Tuning a minibinder against a SnoaL-like protein

The target is a SnoaL-like domain-containing protein from Alphaproteobacteria: MPLVAAGGAQAMAPPALDMFCTLFYRQKQVRAAFERYVAADYIQHSNGMAQGREAAIKVLEPMFARPEFLINPVSTINQGALSIVILDVRVGTGIRAAVMDIFRWQDGLIREHWDLKQELTADQAATYFDRLRP

The starting design is an 85-residue minibinder: SEEEKDKEEKKAMIAVFDGGGMPQLYDRVLADESLSLEEKHAKVKSEIEKAKKFWQFVFGKDDEVVNAEFDKIFKSVDEKFAKLQ

The two are predicted to dock like this:
């Protein structure tokens, strides 16, 4: 049973996702990450964002550059063409959230994005991510 | 001032939504023949409310720039739908 070699899985290989997460989340190199791994006409489902790669870069690059905006990958989950990146997000001293960025991959590129957010109280945040790590 | 530069940066990021995202939202909703004009108006406002919540997450729930920019967007939506009557 050749589940390891399924064609869609090749476009979703862990090295591509890992490198995207490193460039985009850990290094905050928004333009470099998007120009390399995101389709120019990718579809954005997140509220508050315009469509297309360039529109996203124009918003996200200055947003990620803000010192109060901290975004830390916790773990990933992959199934077929879909990846979920689970993120610990902090904005200043006031907002802590668990965020799930959901990406659809095709031909080595992200073609679509959704996200889900749950704001966390301090009590929730203390243990929330503990069992989300692999 | 640093405060004025901060406010202008916030306005510029929200302007990407207003200049690009709003026309896309209008095109999608107005093309939906399953909705009455009243339903289209409500749907656009519901989507803008979600967008406002995203920017409130990014900049804070009481951020004056977010509130002011979205007040303008809501007003422009009401004016647009009034003209479609």
């Amino acid at each position: 049973m050749p589940l390891v070699a399924a064609g869609g899985a090749q476009a979703m290989a862990p090295p591509a996702l890992d490198m995207f997460c490193t460039l985009f989340y850990r290094q905050k190199q928004v333009r470099a990450a998007f120009e390399r791994y995101v389709a120019a006409d990718y579809i954005q489902h997140s509220n508050g964002m315009a469509q297309g790669r360039e529109a996203a870069i124009k918003v996200l690059e200055p947003m990620f550059a803000r010192p109060e905006f901290l975004i830390n990958p916790v773990s990933t989950i992959n199934q077929g063409a879909l990846s979920i990146v689970i993120l610990d997000v902090r904005v200043g001293t006031g907002i802590r959230a668990a965020v799930m960025d959901i990406f659809r991959w095709q031909d080595g590129l992200i073609r679509e994005h959704w996200d889900l957010k749950q704001e966390l109280t301090a009590d929730q945040a203390a243990t929330y991510f503990d069992r989300l790590r692999p | 001032s640093e405060e004025e530069k901060d406010k202008e940066e916030k306005k510029a990021m929200i302007a990407v939504f207003d200049g690009g995202g709003m026309p896309q939202l209008y095109d999608r909703v107005l093309a939906d023949e399953s909705l009455s004009l009243e339903e289209k108006h409500a749907k656009v406002k519901s989507e803008i409310e979600k967008a406002k919540k995203f920017w409130q997450f990014v900049f804070g729930k009481d951020d004056e720039v977010v509130n002011a920019e979205f007040d303008k967007i809501f007003k422009s939506v009401d004016e647009k739908f009034a003209k479609l009557q």

The site spans a target loop from S46 to Q51, a helical stretch with A55, V59, P62 and M63, the nearby R66, and a strand surface including I95, A97 and K117. At the start, the binder's first helix ran from R66 along the helical stretch to the loop, while its second helix also reached the strands. All structures and binding effects described here, however plausible, were computed and not measured.

The first trial was F17N+Q24T, and its predicted binding outlook was strongly negative. On the binder's first helix, F17 had rested against target G48, and Q24 had hydrogen-bonded to the backbone of target Q51. N17 made backbone hydrogen bonds to target G48 and A50, but T24 had no lasting contact, and binder W55 lost its own bond to G48. The new polar contacts apparently did not cover the losses, though neither mutation could be blamed alone.

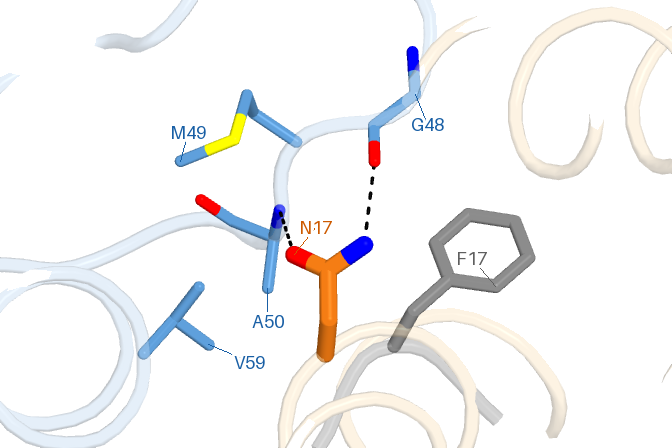
F17N beside target G48, M49, A50 and V59, with the old side chain in gray, the new one in orange and target residues in blue. Dashes in these pictures mark polar contacts in a single prediction; the text follows the consensus of the predictions, so the two can differ.

Variant F57E was predicted to be sharply affinity-lowering. F57, on the binder's second helix, had lain across target V89, I95, A97, K117 and E119. With glutamate there, the binder could not be placed reliably. A charge is probably a poor substitute for a ring on this partly hydrophobic surface, especially near the target's acidic E119.

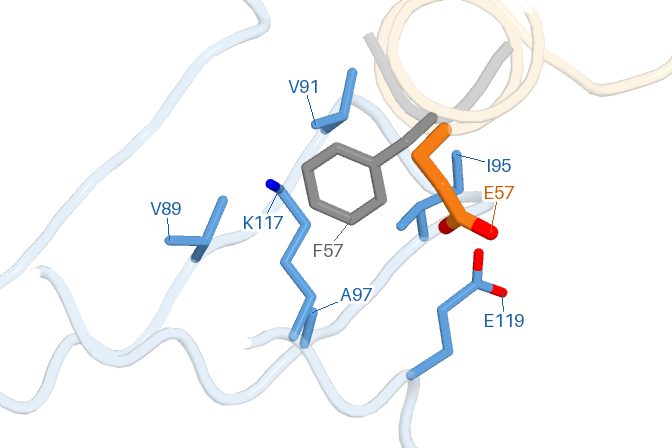
F57E laid onto the earlier design's pose, with target V89, I95, A97, K117 and E119.

F54T+F59E, compared with the best design so far, was predicted to reduce affinity greatly. Binder F54 had covered target N47, G48 and M49, and binder F59 had leaned on target R66. Glutamate might seem a natural partner for arginine, but no dependable binding arrangement emerged. Two rings had gone at once, leaving the cause unresolved.

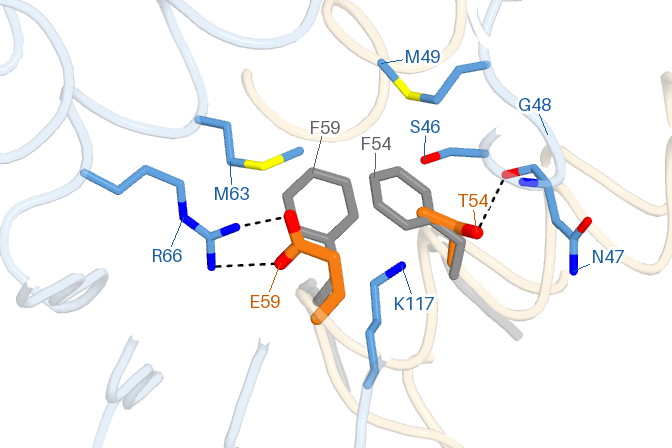
F54T+F59E with target N47, G48, M49 and R66.

The modelled outcome of W55I was a large loss. W55, on the second helix, had hydrogen-bonded to the backbone of target G48 while touching target V59 and M63. Isoleucine has neither the reach of tryptophan nor its ring NH, which may be why the variant's position on the target became uncertain.

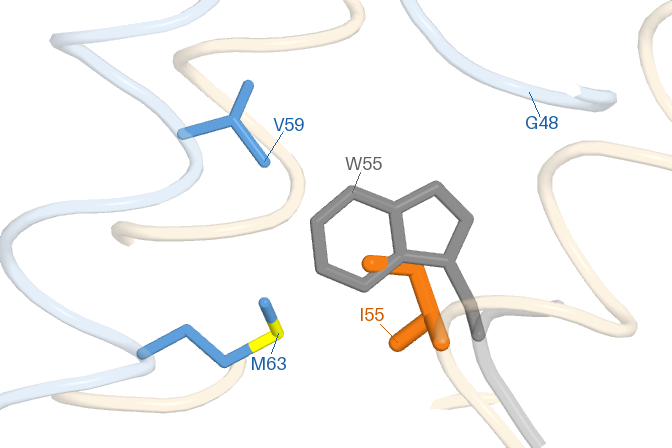
W55I with target G48, V59 and M63.

With Q24S introduced, predicted affinity held steady. The short serine gave up glutamine's contacts with target Q51, while binder M13 picked up target V59. The hydrogen bond to Q51 thus looked dispensable here, and F17N became the likelier culprit in the first trial. The starting design was kept.

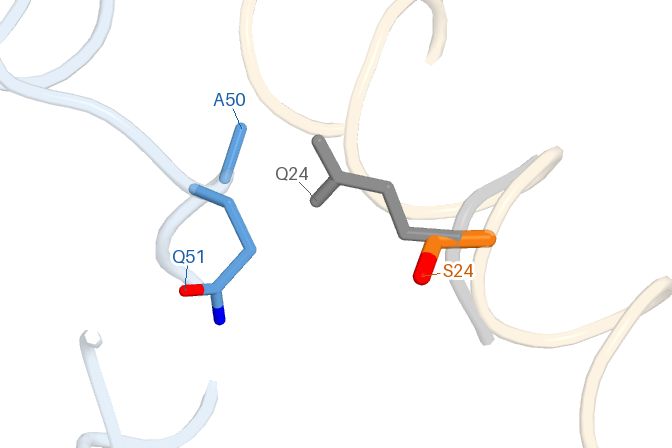
Q24S with target A50 and Q51.

For E2K, the computed binding outlook was positive. Neither residue at this position, near the start of the first helix, made a persistent contact with the target. Binder M13 gained target V59, but it had done so with Q24S too, to no benefit, so the contacts did not explain the gain. E2K was carried forward.

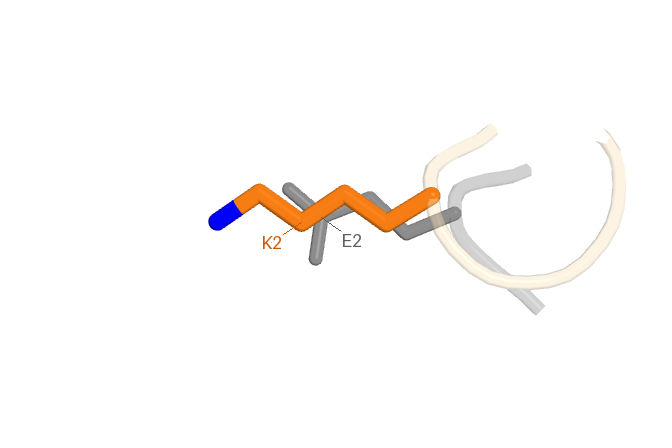
E2K, with no target residue close enough to be drawn.

Variant F54N+F59L was predicted to be affinity-enhancing. At binder position 54, a ring spread over target N47, G48, M49 and M63 gave way to an amide that hydrogen-bonded to the N47 backbone and to target K117. Binder L59 kept the contact with target R66, although binder M13 and W55 each lost a hydrophobic contact. An exposed loop backbone plausibly suits a small polar partner, but the credit belonged to the pair. Both mutations joined the best design so far.

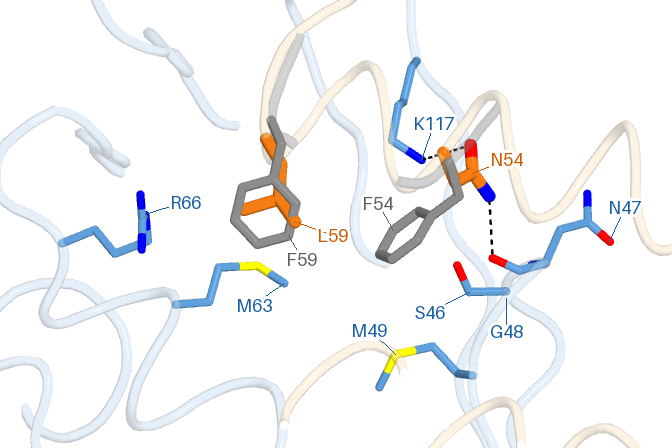
F54N+F59L with target N47, G48, M49, M63, R66 and K117.

A51V+V58L, compared with the best design so far, was predicted to weaken binding severely. On the second helix, A51 had only grazed target N47 and G48, and valine pressed against both. L58 met target M63 as V58 had, and binder L59 now reached M63 too. More contact did not mean a better fit, perhaps because the added bulk crowded the interface.

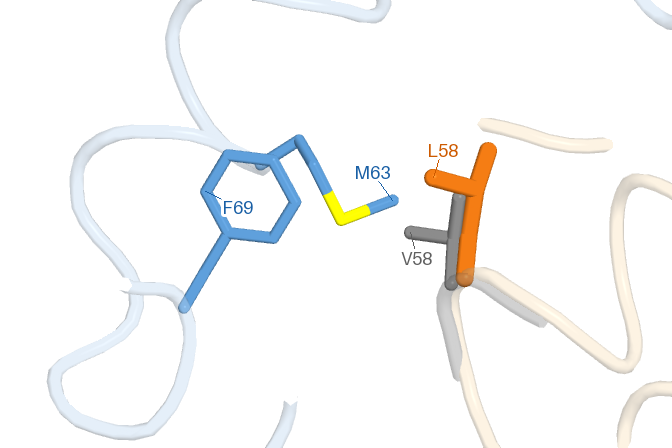
V58L with target M63 and F69.

The predicted outcome of G20P+F57A was a heavy loss. Binder G20 had only brushed target A50, whereas binder F57 had covered the strand surface. The variant found no convincing placement. Proline tends to disrupt a helix and alanine leaves most of a ring's space empty, so either could have been responsible.

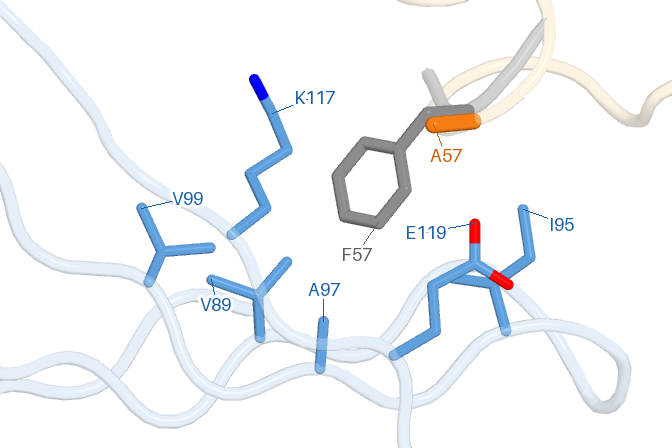
F57A laid onto the earlier design's pose, with target V89, I95, A97, K117 and E119.

With D6E introduced, modelled affinity fell. Binder D6 and E9, on the first helix, had both formed salt bridges with target R66. E6 kept its bridge, but the longer side chain came near the target's negatively charged E68, and E9 lost its bridge. Preserving the charge was apparently not enough without the right length.

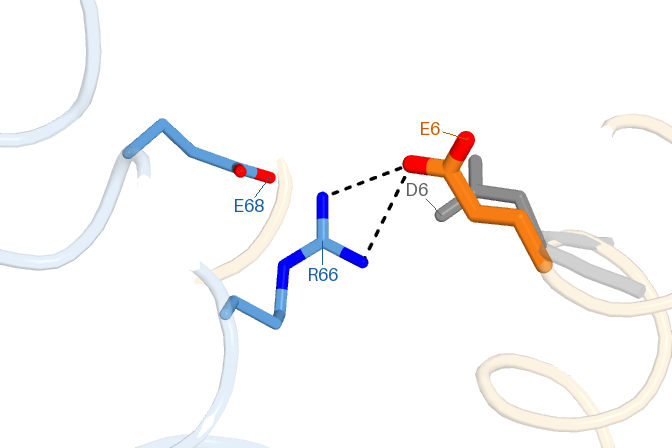
D6E with target R66 and E68.

For F17Q, the predicted binding outlook was very poor. Binder Q17 still touched target G48, and binder V16 gained target K58, but the hydrogen bond from binder W55 to G48 disappeared. That bond had also vanished in the F17N variant, suggesting that the ring at 17 helps hold the loop and tryptophan together.

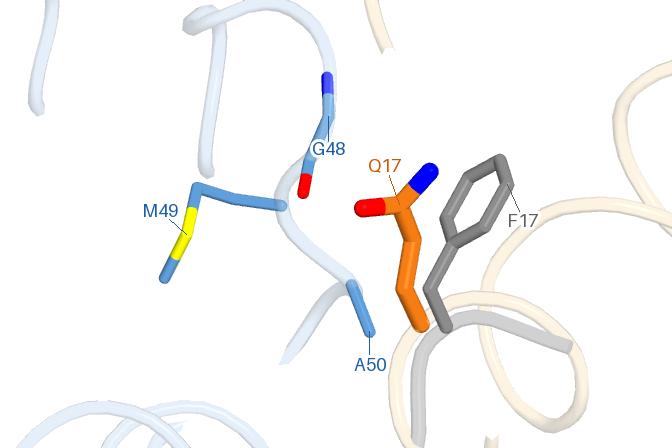
F17Q with target G48, M49 and A50.

Variant G21F+N54T was predicted to be affinity-preserving. Binder G21 had scarcely reached target A50, while phenylalanine covered G48, M49 and A50. Binder T54 kept the backbone hydrogen bond to target N47 but not the bond to K117. Contacts along the first helix shifted, with binder E9 leaving target P62 and binder V16 trading target A55 and V59 for K58. Gains and losses may have cancelled, and neither mutation was kept.

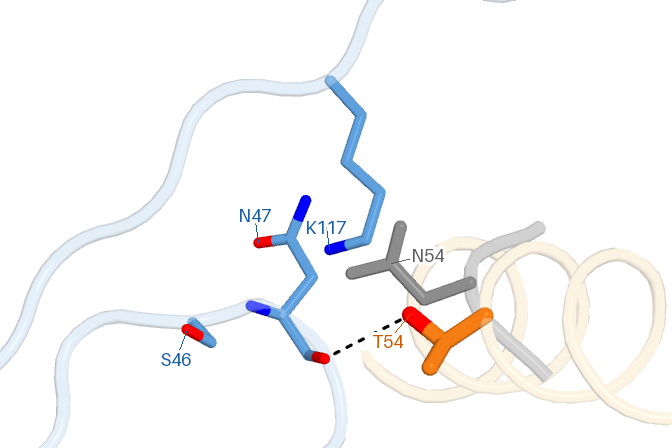
N54T, from G21F+N54T, with target S46, N47 and K117.

N54T alone, compared with the best design so far, was predicted to preserve affinity. Threonine again held the target's N47 backbone and let go of K117, so the backbone bond seemed the more important of the two. The result also implied that G21F had added little, and cast suspicion on F59E in the earlier F54T+F59E pair. N54 stayed.

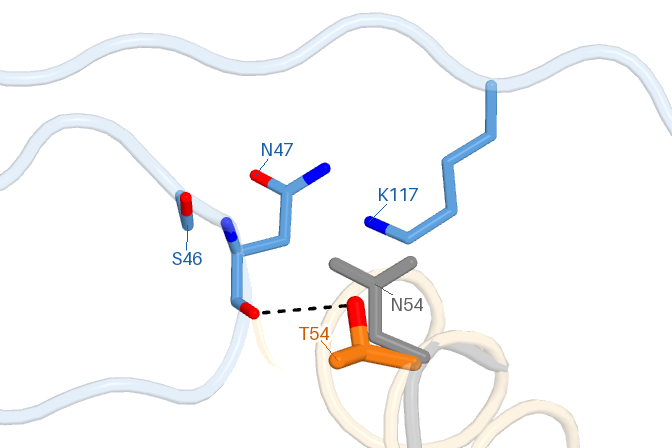
N54T alone, with target S46, N47 and K117.

The computed outcome of F57Y was a loss. Binder Y57 retained target K117 and E119 but no longer touched the hydrophobic V89, I95 and A97. The added hydroxyl probably pulled the ring away from that nonpolar patch, and a new contact between binder M13 and target V59 did not compensate.

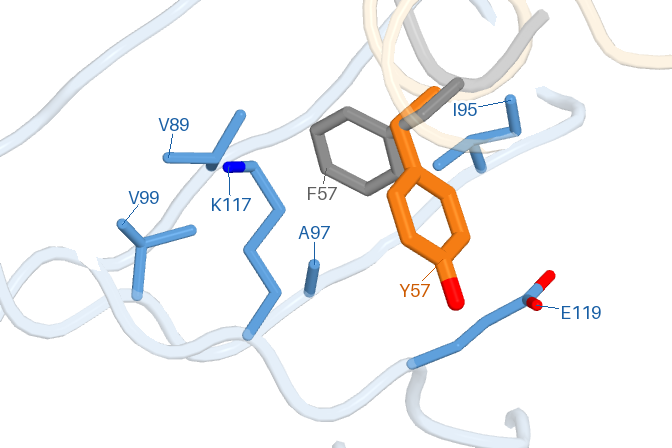
F57Y with target V89, I95, A97, K117 and E119.

With D6T introduced, predicted affinity fell steeply. The neutral threonine had no stable target contact in place of aspartate's salt bridge to R66. Binder E9 also lost target R66 and P62, and binder F57 lost target V89. The aspartate appeared to steady more than its own contact.

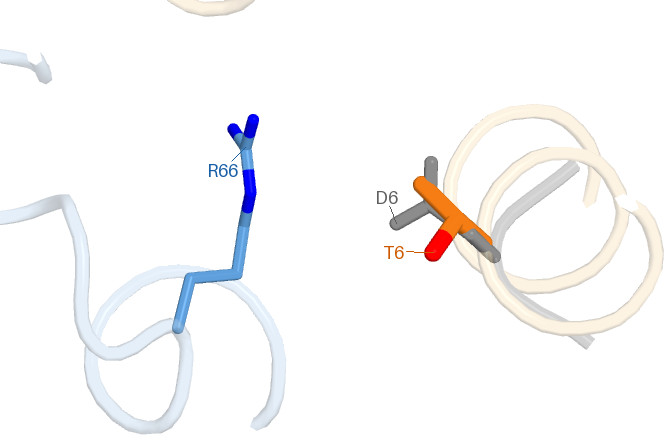
D6T with target R66.

For D6Q, the modelled binding outlook was strongly negative. Again both of the binder's salt bridges to target R66 disappeared, as did the contact of binder F57 with target V89. A new hydrogen bond from the binder's V58 backbone to R66 did not make up for them. Since similarly sized glutamate had cost less, the negative charge seemed to matter most, and length second.

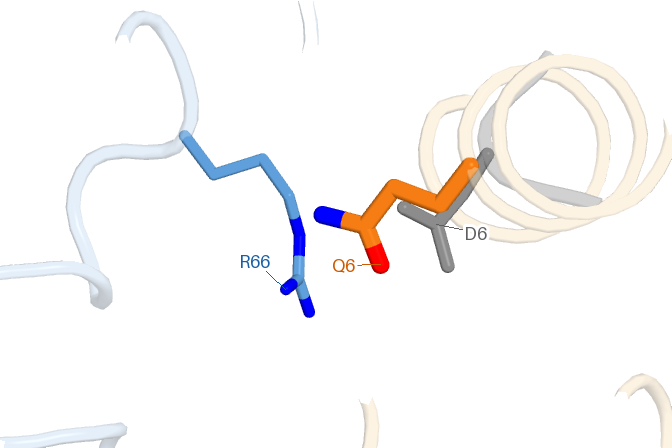
D6Q with target R66.

Variant F17L+F57V was predicted to be severely affinity-lowering. The binder's rings against target G48 and the strand surface both became smaller aliphatic groups, and no trustworthy complex resulted. Staying hydrophobic was not sufficient at both positions together, though their separate effects were unknown.

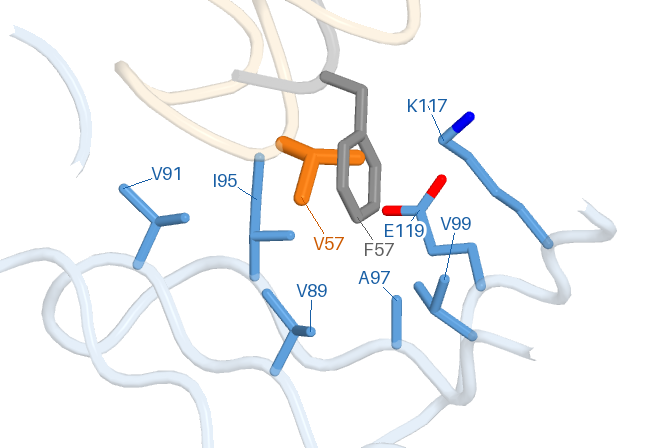
F57V with target V89, I95, A97, K117 and E119.

G20V, compared with the best design so far, was predicted to enhance affinity. Where the binder's glycine had hardly met target A50, valine settled against it, while binder F57 lost its contact with target E119. A small hydrophobic group likely filled a gap, and replacing glycine with a residue that, unlike proline, keeps its backbone NH may also have steadied the helix. G20V was carried forward.

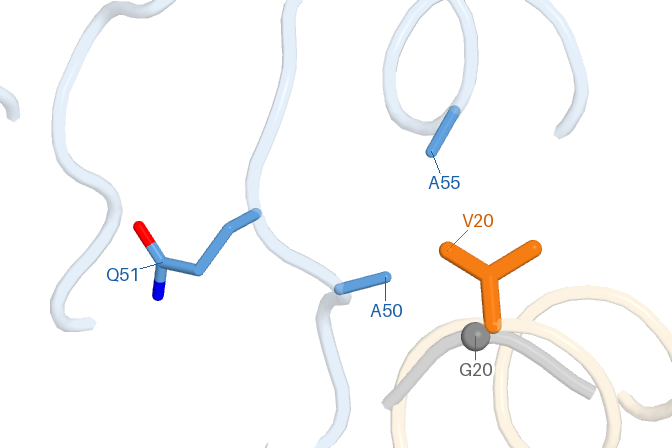
G20V with target A50, Q51 and A55.

The predicted outcome of Q24N was a large loss. Binder N24, one carbon shorter than glutamine, lost the hydrogen bond and side-chain contact with target Q51. Serine had lost the same contacts harmlessly in the starting design, so they alone did not explain the drop. The intervening mutations or asparagine's low helix propensity may have mattered, and Q24 stayed.

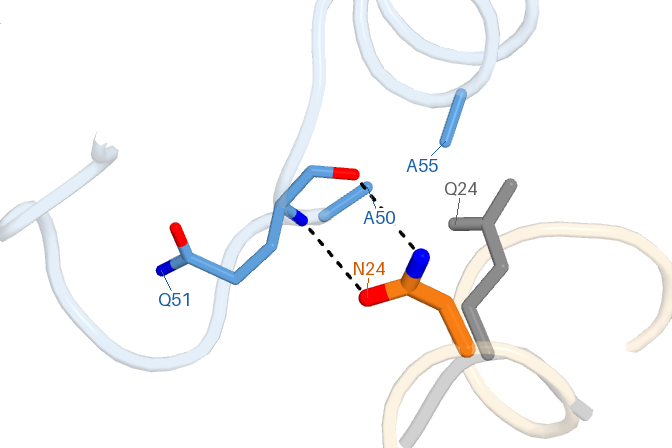
Q24N with target A50, Q51 and A55, the old binder laid onto the new pose.

The best design overall carried E2K+G20V+F54N+F59L. It had a confidently modelled interface and was predicted to bind far better than the start.

Its sequence was: SKEEKDKEEKKAMIAVFDGVGMPQLYDRVLADESLSLEEKHAKVKSEIEKAKKNWQFVLGKDDEVVNAEFDKIFKSVDEKFAKLQ

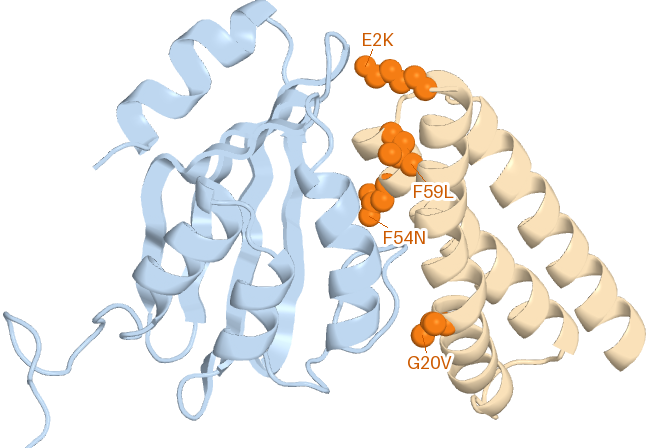
The whole final complex, with the target in pale blue, the binder in pale orange and the side chains that differ from the start as orange spheres.

For this target, the predictions favor a binder with three aromatic anchors: F57 on the strand surface at target I95, A97 and K117, W55 bonding to the target's G48 backbone beside V59 and M63, and F17 against G48. They also favor a short acid at binder position 6, sharing target R66 with binder E9. Binder M13, V16 and V58 supply hydrophobic cover for the target's helical stretch.

Along the target loop, the predictions favor valine at binder position 20 against A50, and a small hydrogen-bonding residue, asparagine or threonine, at 54 for the N47 backbone. Leucine at 59, beside target R66, helped as part of a pair, and lysine at 2 helped for no visible reason. They argue against charge or a hydroxyl at binder position 57, amides at 17, isoleucine at 55, a neutral or longer residue at 6, asparagine at 24, and enlarging 51 and 58 together.